The binder covered a largely helical surface of a bacterial DUF1844 domain-containing protein. One target helix offered nonpolar and small hydroxyl-bearing side chains, a second mixed charged residues with hydrophobic ones, and loops bordered the site.

Target sequence: MSENETRANGEKAREGSADLANELPPLDFSTFILSLSTSVVMNLGLVENPVTKQTEKEPAVAKQTIDLIALLKDKTKGNLTGEEAKLLDDVLHELRVWYCKAIV

Starting sequence of the 81-residue minibinder: SYQAELEKLLNQFRQAMQDYRETGDEEGLIEGFKEGEQEAKELVEELEAEEGLSEEEKQEFASAKQILKIYQEWVQAYENN

All structures and outcomes were computed rather than measured, with each edit's effect inferred from the predicted interface. Every design was compared with the parent sequence, meaning the best-ranked sequence up to that point.

In the starting model, binder helix 1 lay mainly against the target helix running from E83 to H93, while binder helix 3 reached from target P25 past L34 and T38 to V47 and W98.

## Design 1: R21P

R21P, in helix 1, reduced predicted binding. Binder R21 had formed a salt bridge with target D90, hydrogen-bonded to the backbone of D89 and rested against H93, whereas the variant could not be placed reliably. Proline lacks both a charge and a backbone amide hydrogen, so lost contacts and a distorted helix may each have contributed.

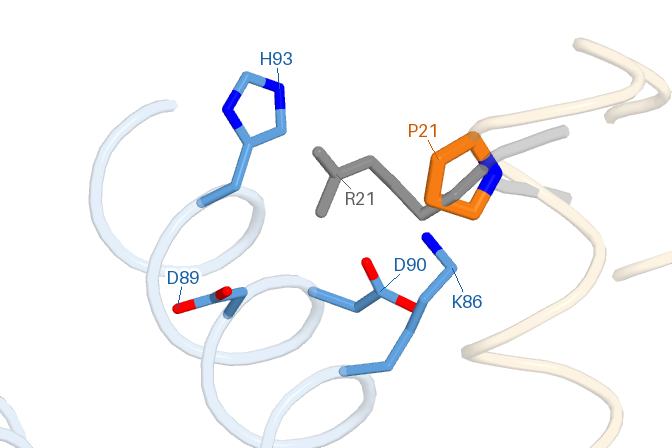
R21P laid onto the parent pose near target D89, D90 and H93, with the old side chain in gray, the new one in orange and target residues in blue. Dashes in these pictures mark polar contacts in a single prediction; some don't hold up in repeat predictions, and the text doesn't count them.

## Design 2: R14I

With R14I, also in helix 1, predicted affinity decreased. The arginine had paired with target D28, hydrogen-bonded to S30 and lain against E83 and L87. Isoleucine can supply neither polar interaction, which may explain why no dependable binding mode emerged.

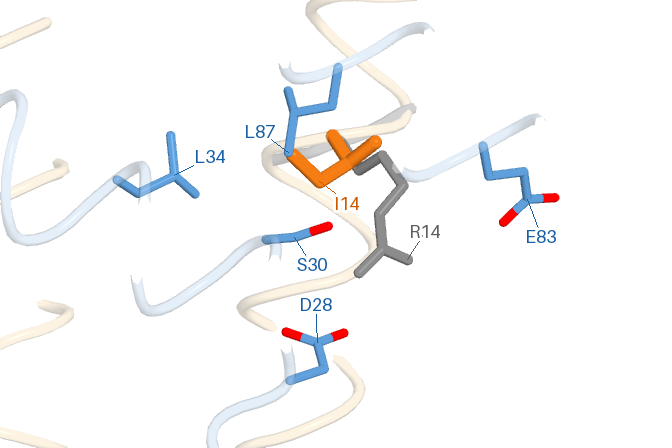
R14I laid onto the parent pose, with target D28, S30, E83 and L87.

## Design 3: A77P

The A77P design was predicted to bind more weakly. Binder A77, late in helix 3, had sat against target W98, and the variant's placement was uncertain. Proline probably disturbed the helical turn that also presented binder Q76 and Y78 to the target.

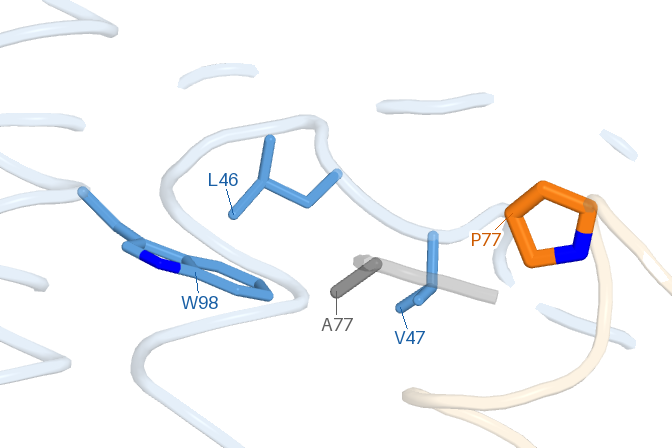
A77P laid onto the parent pose, with target L46, V47 and W98.

## Design 4: Q59K

Q59K left predicted binding essentially unchanged and was not carried forward. In helix 3, Q59 had touched target P25 and hydrogen-bonded to the backbone of E23. Lysine found no lasting partner, and binder R14 also lost its polar links to target D28 and S30, suggesting that these contacts were dispensable in this background.

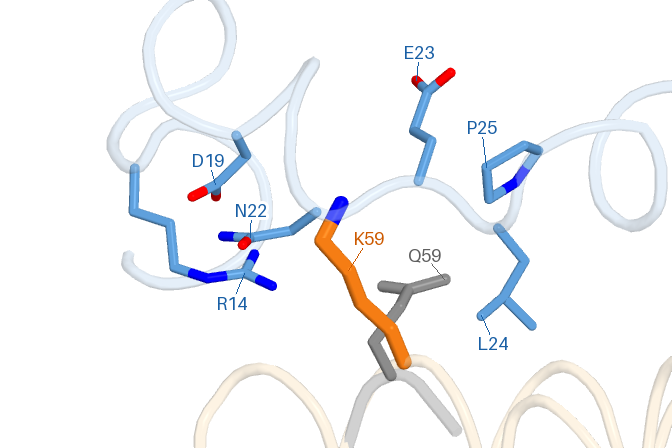
Q59K beside target N22, E23, L24 and P25.

## Design 5: I70M

Predicted binding was reduced by I70M. Binder I70 had nestled against target L34 and T38 from the middle of helix 3, and the methionine variant gave no well-defined complex. Both residues are nonpolar, so the compact, branched shape of isoleucine may have fitted better than a longer, flexible chain.

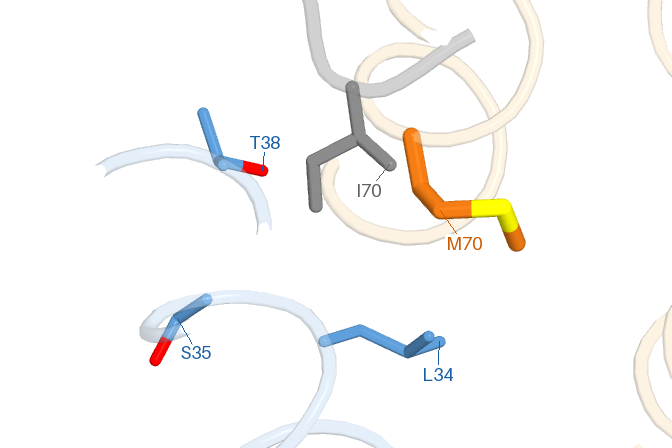
I70M with target L34, S35 and T38.

## Design 6: I67F

I67F greatly improved predicted binding, and this design became the parent sequence. Binder I67, in helix 3, had made no consistent target contact, and phenylalanine only grazed target T31 and L34. Elsewhere, binder L10 gained contact with target S30, and binder N81 with target W98. Binder R14 lost target D28 and L87, and binder M17 lost target V91.

The ring's slight contacts did not account for so large a gain. It may have helped seat the binder's helices against the target.

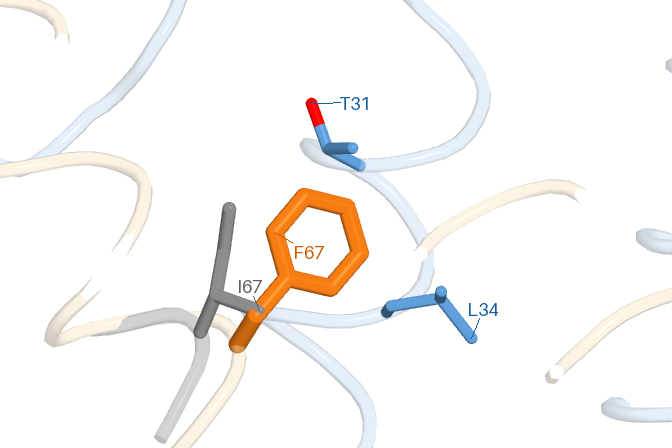
I67F with target T31 and L34.

## Design 7: L10E

Predicted affinity decreased with L10E in helix 1. Glutamate preserved the leucine's contact with target S30 and added a hydrogen bond to it, but brought a negative charge close to target D28. Repulsion plausibly outweighed the new bond, although other contacts also moved: binder W74 exchanged target V91 for V41, and binder N81 gained a hydrogen bond to the target L46 backbone.

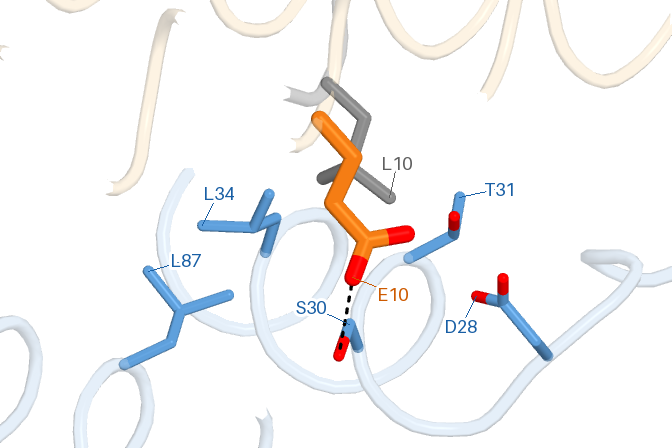
L10E with target D28, S30 and T31.

## Design 8: R14I

R14I, now made alongside F67, sharply reduced predicted binding. In this parent sequence, binder R14 formed its salt bridge with target E83, and the isoleucine variant again lacked a reliable pose. Losses in both backgrounds suggested that a long, basic side chain suited this acidic neighborhood.

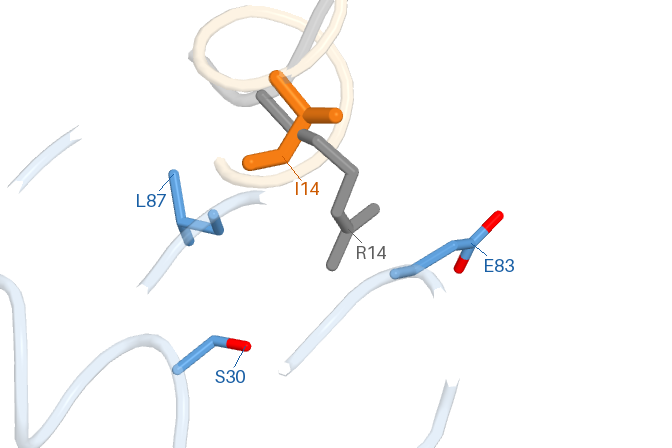
R14I laid onto the parent pose, with target S30, E83 and L87.

## Design 9: R14Q

The R14Q design was predicted to bind far more weakly. Its position on the target was unresolved. Glutamine can form hydrogen bonds but cannot replace the salt bridge to target E83, so polarity alone appeared insufficient without arginine's charge or reach.

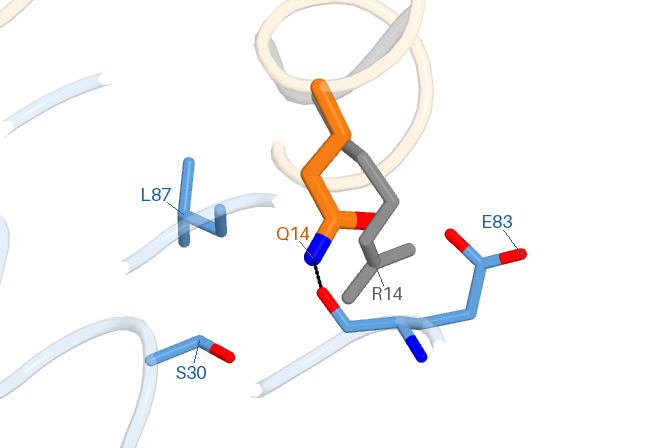
R14Q with target S30, E83 and L87.

## Design 10: R21K

R21K caused a large decrease in predicted affinity. Binder R21 had paired with target D90 and leaned on H93, while the lysine variant yielded no trustworthy arrangement. Because the charge was retained, the result pointed to arginine's length or its flat guanidinium group, which can donate several hydrogen bonds in one plane.

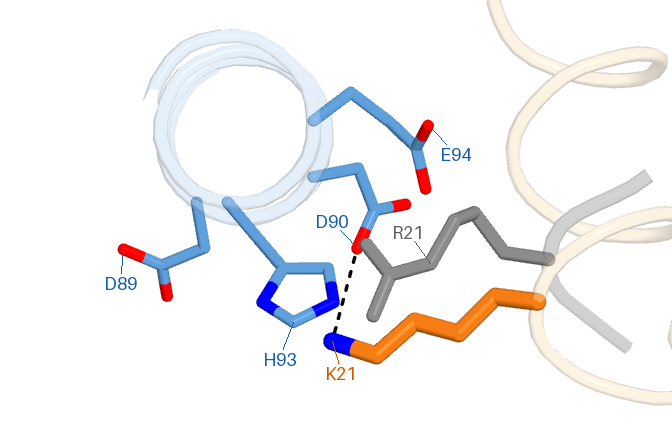
R21K with target D89, D90, H93 and E94.

## Design 11: K58L

After K58L, early in helix 3, predicted binding was strongly reduced. Lysine had only brushed target N22, and leucine held no persistent contact. The binder shifted, and its W74 lost contact with target E94 and S37, including a hydrogen bond to the latter, while gaining V41. Binder R14 and Q76 picked up target L87 and E48, respectively. Contacts at position 58 explained little, and the rearrangement may have mattered more.

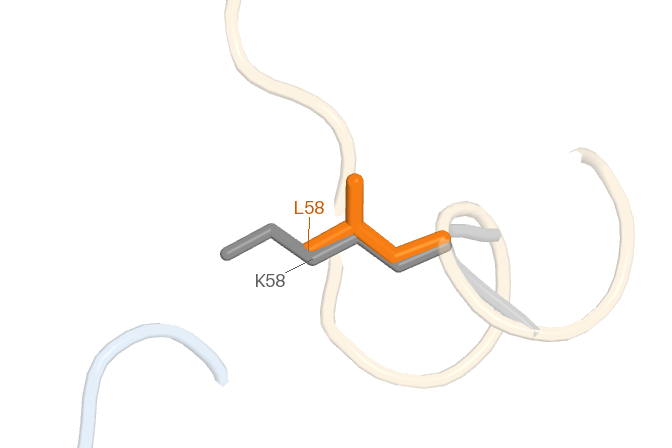
K58L with the parent binder laid onto the new pose and no target residue near enough to draw.

## Design 12: F13L

Predicted affinity fell steeply with F13L. From helix 1, binder F13 had touched both target L34 and L87, bridging two helices. The variant could not be positioned with confidence, and leucine was possibly too small to span that hydrophobic gap.

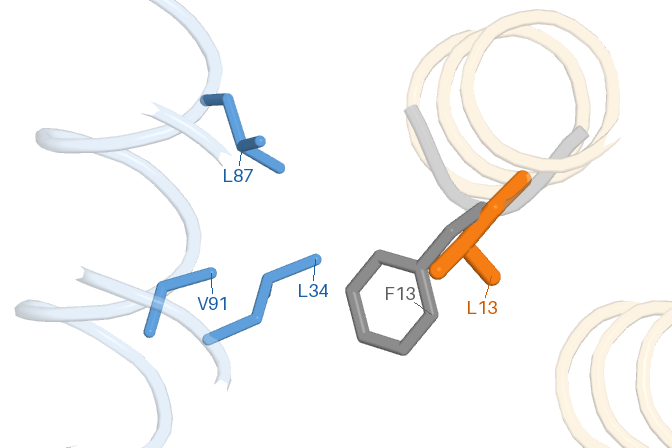
F13L laid onto the parent pose, with target L34, L87 and V91.

## Design 13: F67D

F67D greatly reduced predicted binding. The phenylalanine had lain at the edge of target T31 and L34, and no clear pose was found with aspartate. A short, charged side chain probably suited this partly nonpolar setting poorly, consistent with phenylalanine's advantage over the smaller isoleucine.

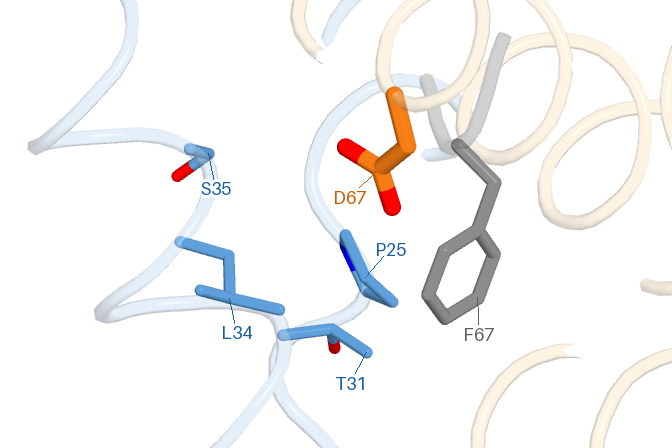
F67D laid onto the parent pose, with target P25, T31, L34 and S35.

## Design 14: Q59L

With Q59L, the binder was predicted to bind much more weakly. Its Q59 had made only marginal contact with target N22, and the variant's placement was doubtful, so the contacts offered no explanation. Lysine had been tolerated here, hinting at a preference for polar residues, though in a different parent sequence.

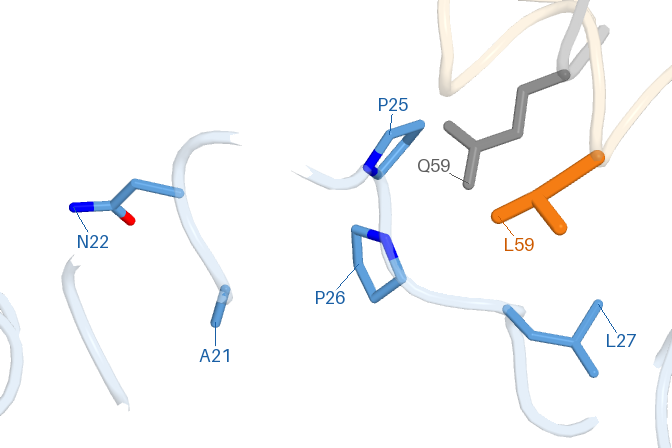
Q59L with target A21, N22, P25 and P26.

## Design 15: R21S

R21S markedly decreased predicted affinity. The salt bridge to target D90 and the contact with H93 gave way to a glancing approach to K86. Serine, short and uncharged, presumably could not engage the arginine's partners, in keeping with the preference for arginine over proline and lysine.

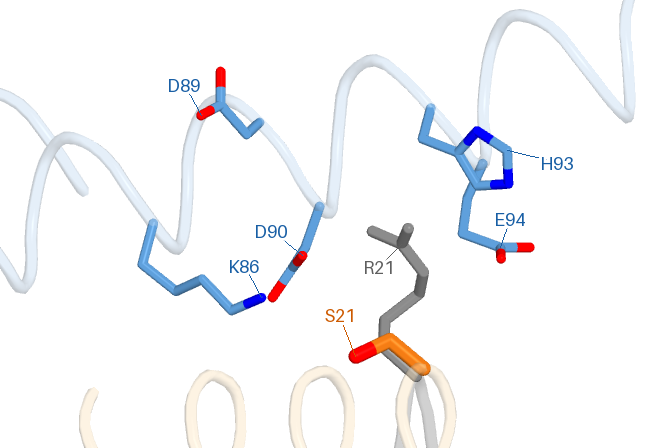
R21S with target K86, D90 and H93.

## Design 16: L10Y

Predicted binding was much reduced by L10Y. Binder L10 had rested on target S30, and the tyrosine variant produced no convincing complex. The bulky ring may have crowded this spot, where a moderately sized, neutral leucine had also outranked glutamate.

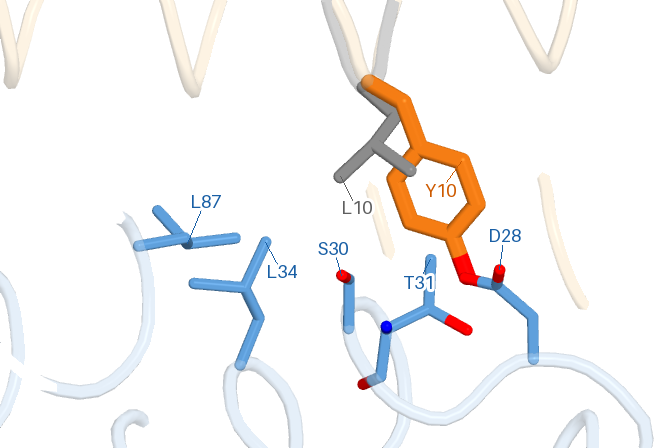
L10Y laid onto the parent pose, with target D28, S30, T31 and L34.

## Design 17: A77L

A77L increased predicted affinity and joined I67F in the parent sequence. Alanine had contacted target L46 and W98, and leucine kept both while also reaching V41. It likely filled this hydrophobic patch more fully and, unlike proline, preserved the helix.

The pose also shifted. Binder A62 met target P25, and binder Q76 and Y78 gained hydrogen bonds to the target E48 backbone and W98, respectively, while binder W74 lost its hold on target S37.

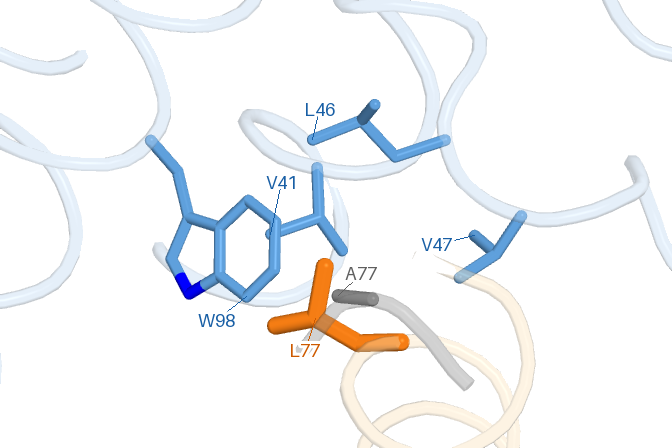
A77L with target V41, L46, V47 and W98.

## Design 18: K69F

The K69F design was predicted to bind more tightly, and the edit was retained. Binder K69, in helix 3, had scarcely reached target P50, whereas phenylalanine settled against T38, M42 and P50. An aromatic ring probably matched this mostly nonpolar surface better than a flexible, charged chain. Binder W74 also regained contact with target S37 and both touched and hydrogen-bonded to T38.

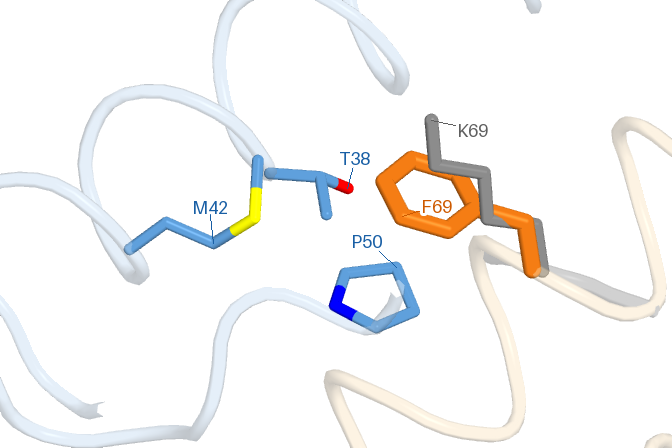
K69F with target T38, M42 and P50.

## Resulting design and target preferences

The best design overall carried I67F, A77L and K69F, and was predicted to bind far more tightly than the starting sequence, with a confidently modelled interface.

Final sequence: SYQAELEKLLNQFRQAMQDYRETGDEEGLIEGFKEGEQEAKELVEELEAEEGLSEEEKQEFASAKQFLFIYQEWVQLYENN

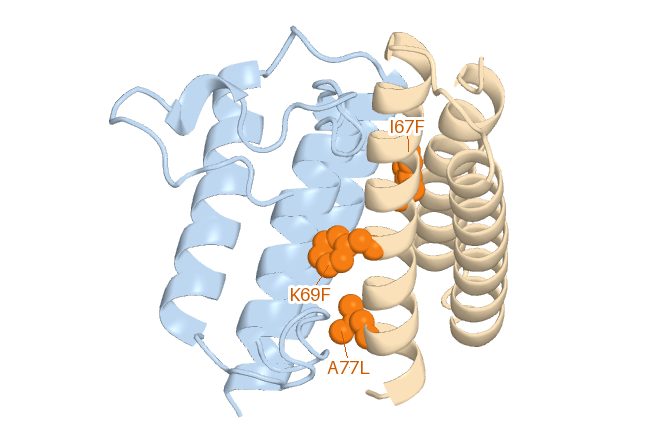
The whole final complex, with the target in pale blue, the binder in pale orange and the side chains changed by I67F, K69F and A77L as orange spheres.

On binder helix 1, the predictions favored arginines at positions 14 and 21, opposite target E83 and D90, together with phenylalanine at 13 across target L34 and L87 and leucine at 10 beside target S30. On helix 3, they favored well-fitted hydrophobic side chains: F67 near target T31, F69 over target T38, M42 and P50, branched I70 against target L34, and L77 among target V41, L46 and W98. Binder W74 and Y78 added aromatic packing and hydrogen bonds, although neither was varied.

The predictions disfavored proline in the contacting helices, acidic residues at binder positions 10 and 67, a bulky ring at 10, and leucine in place of the peripheral polar residues K58 and Q59. Even the conservative edits R21K, F13L and I70M reduced predicted binding, suggesting that this surface called for the appropriate side-chain shape as well as matching charge or hydrophobicity.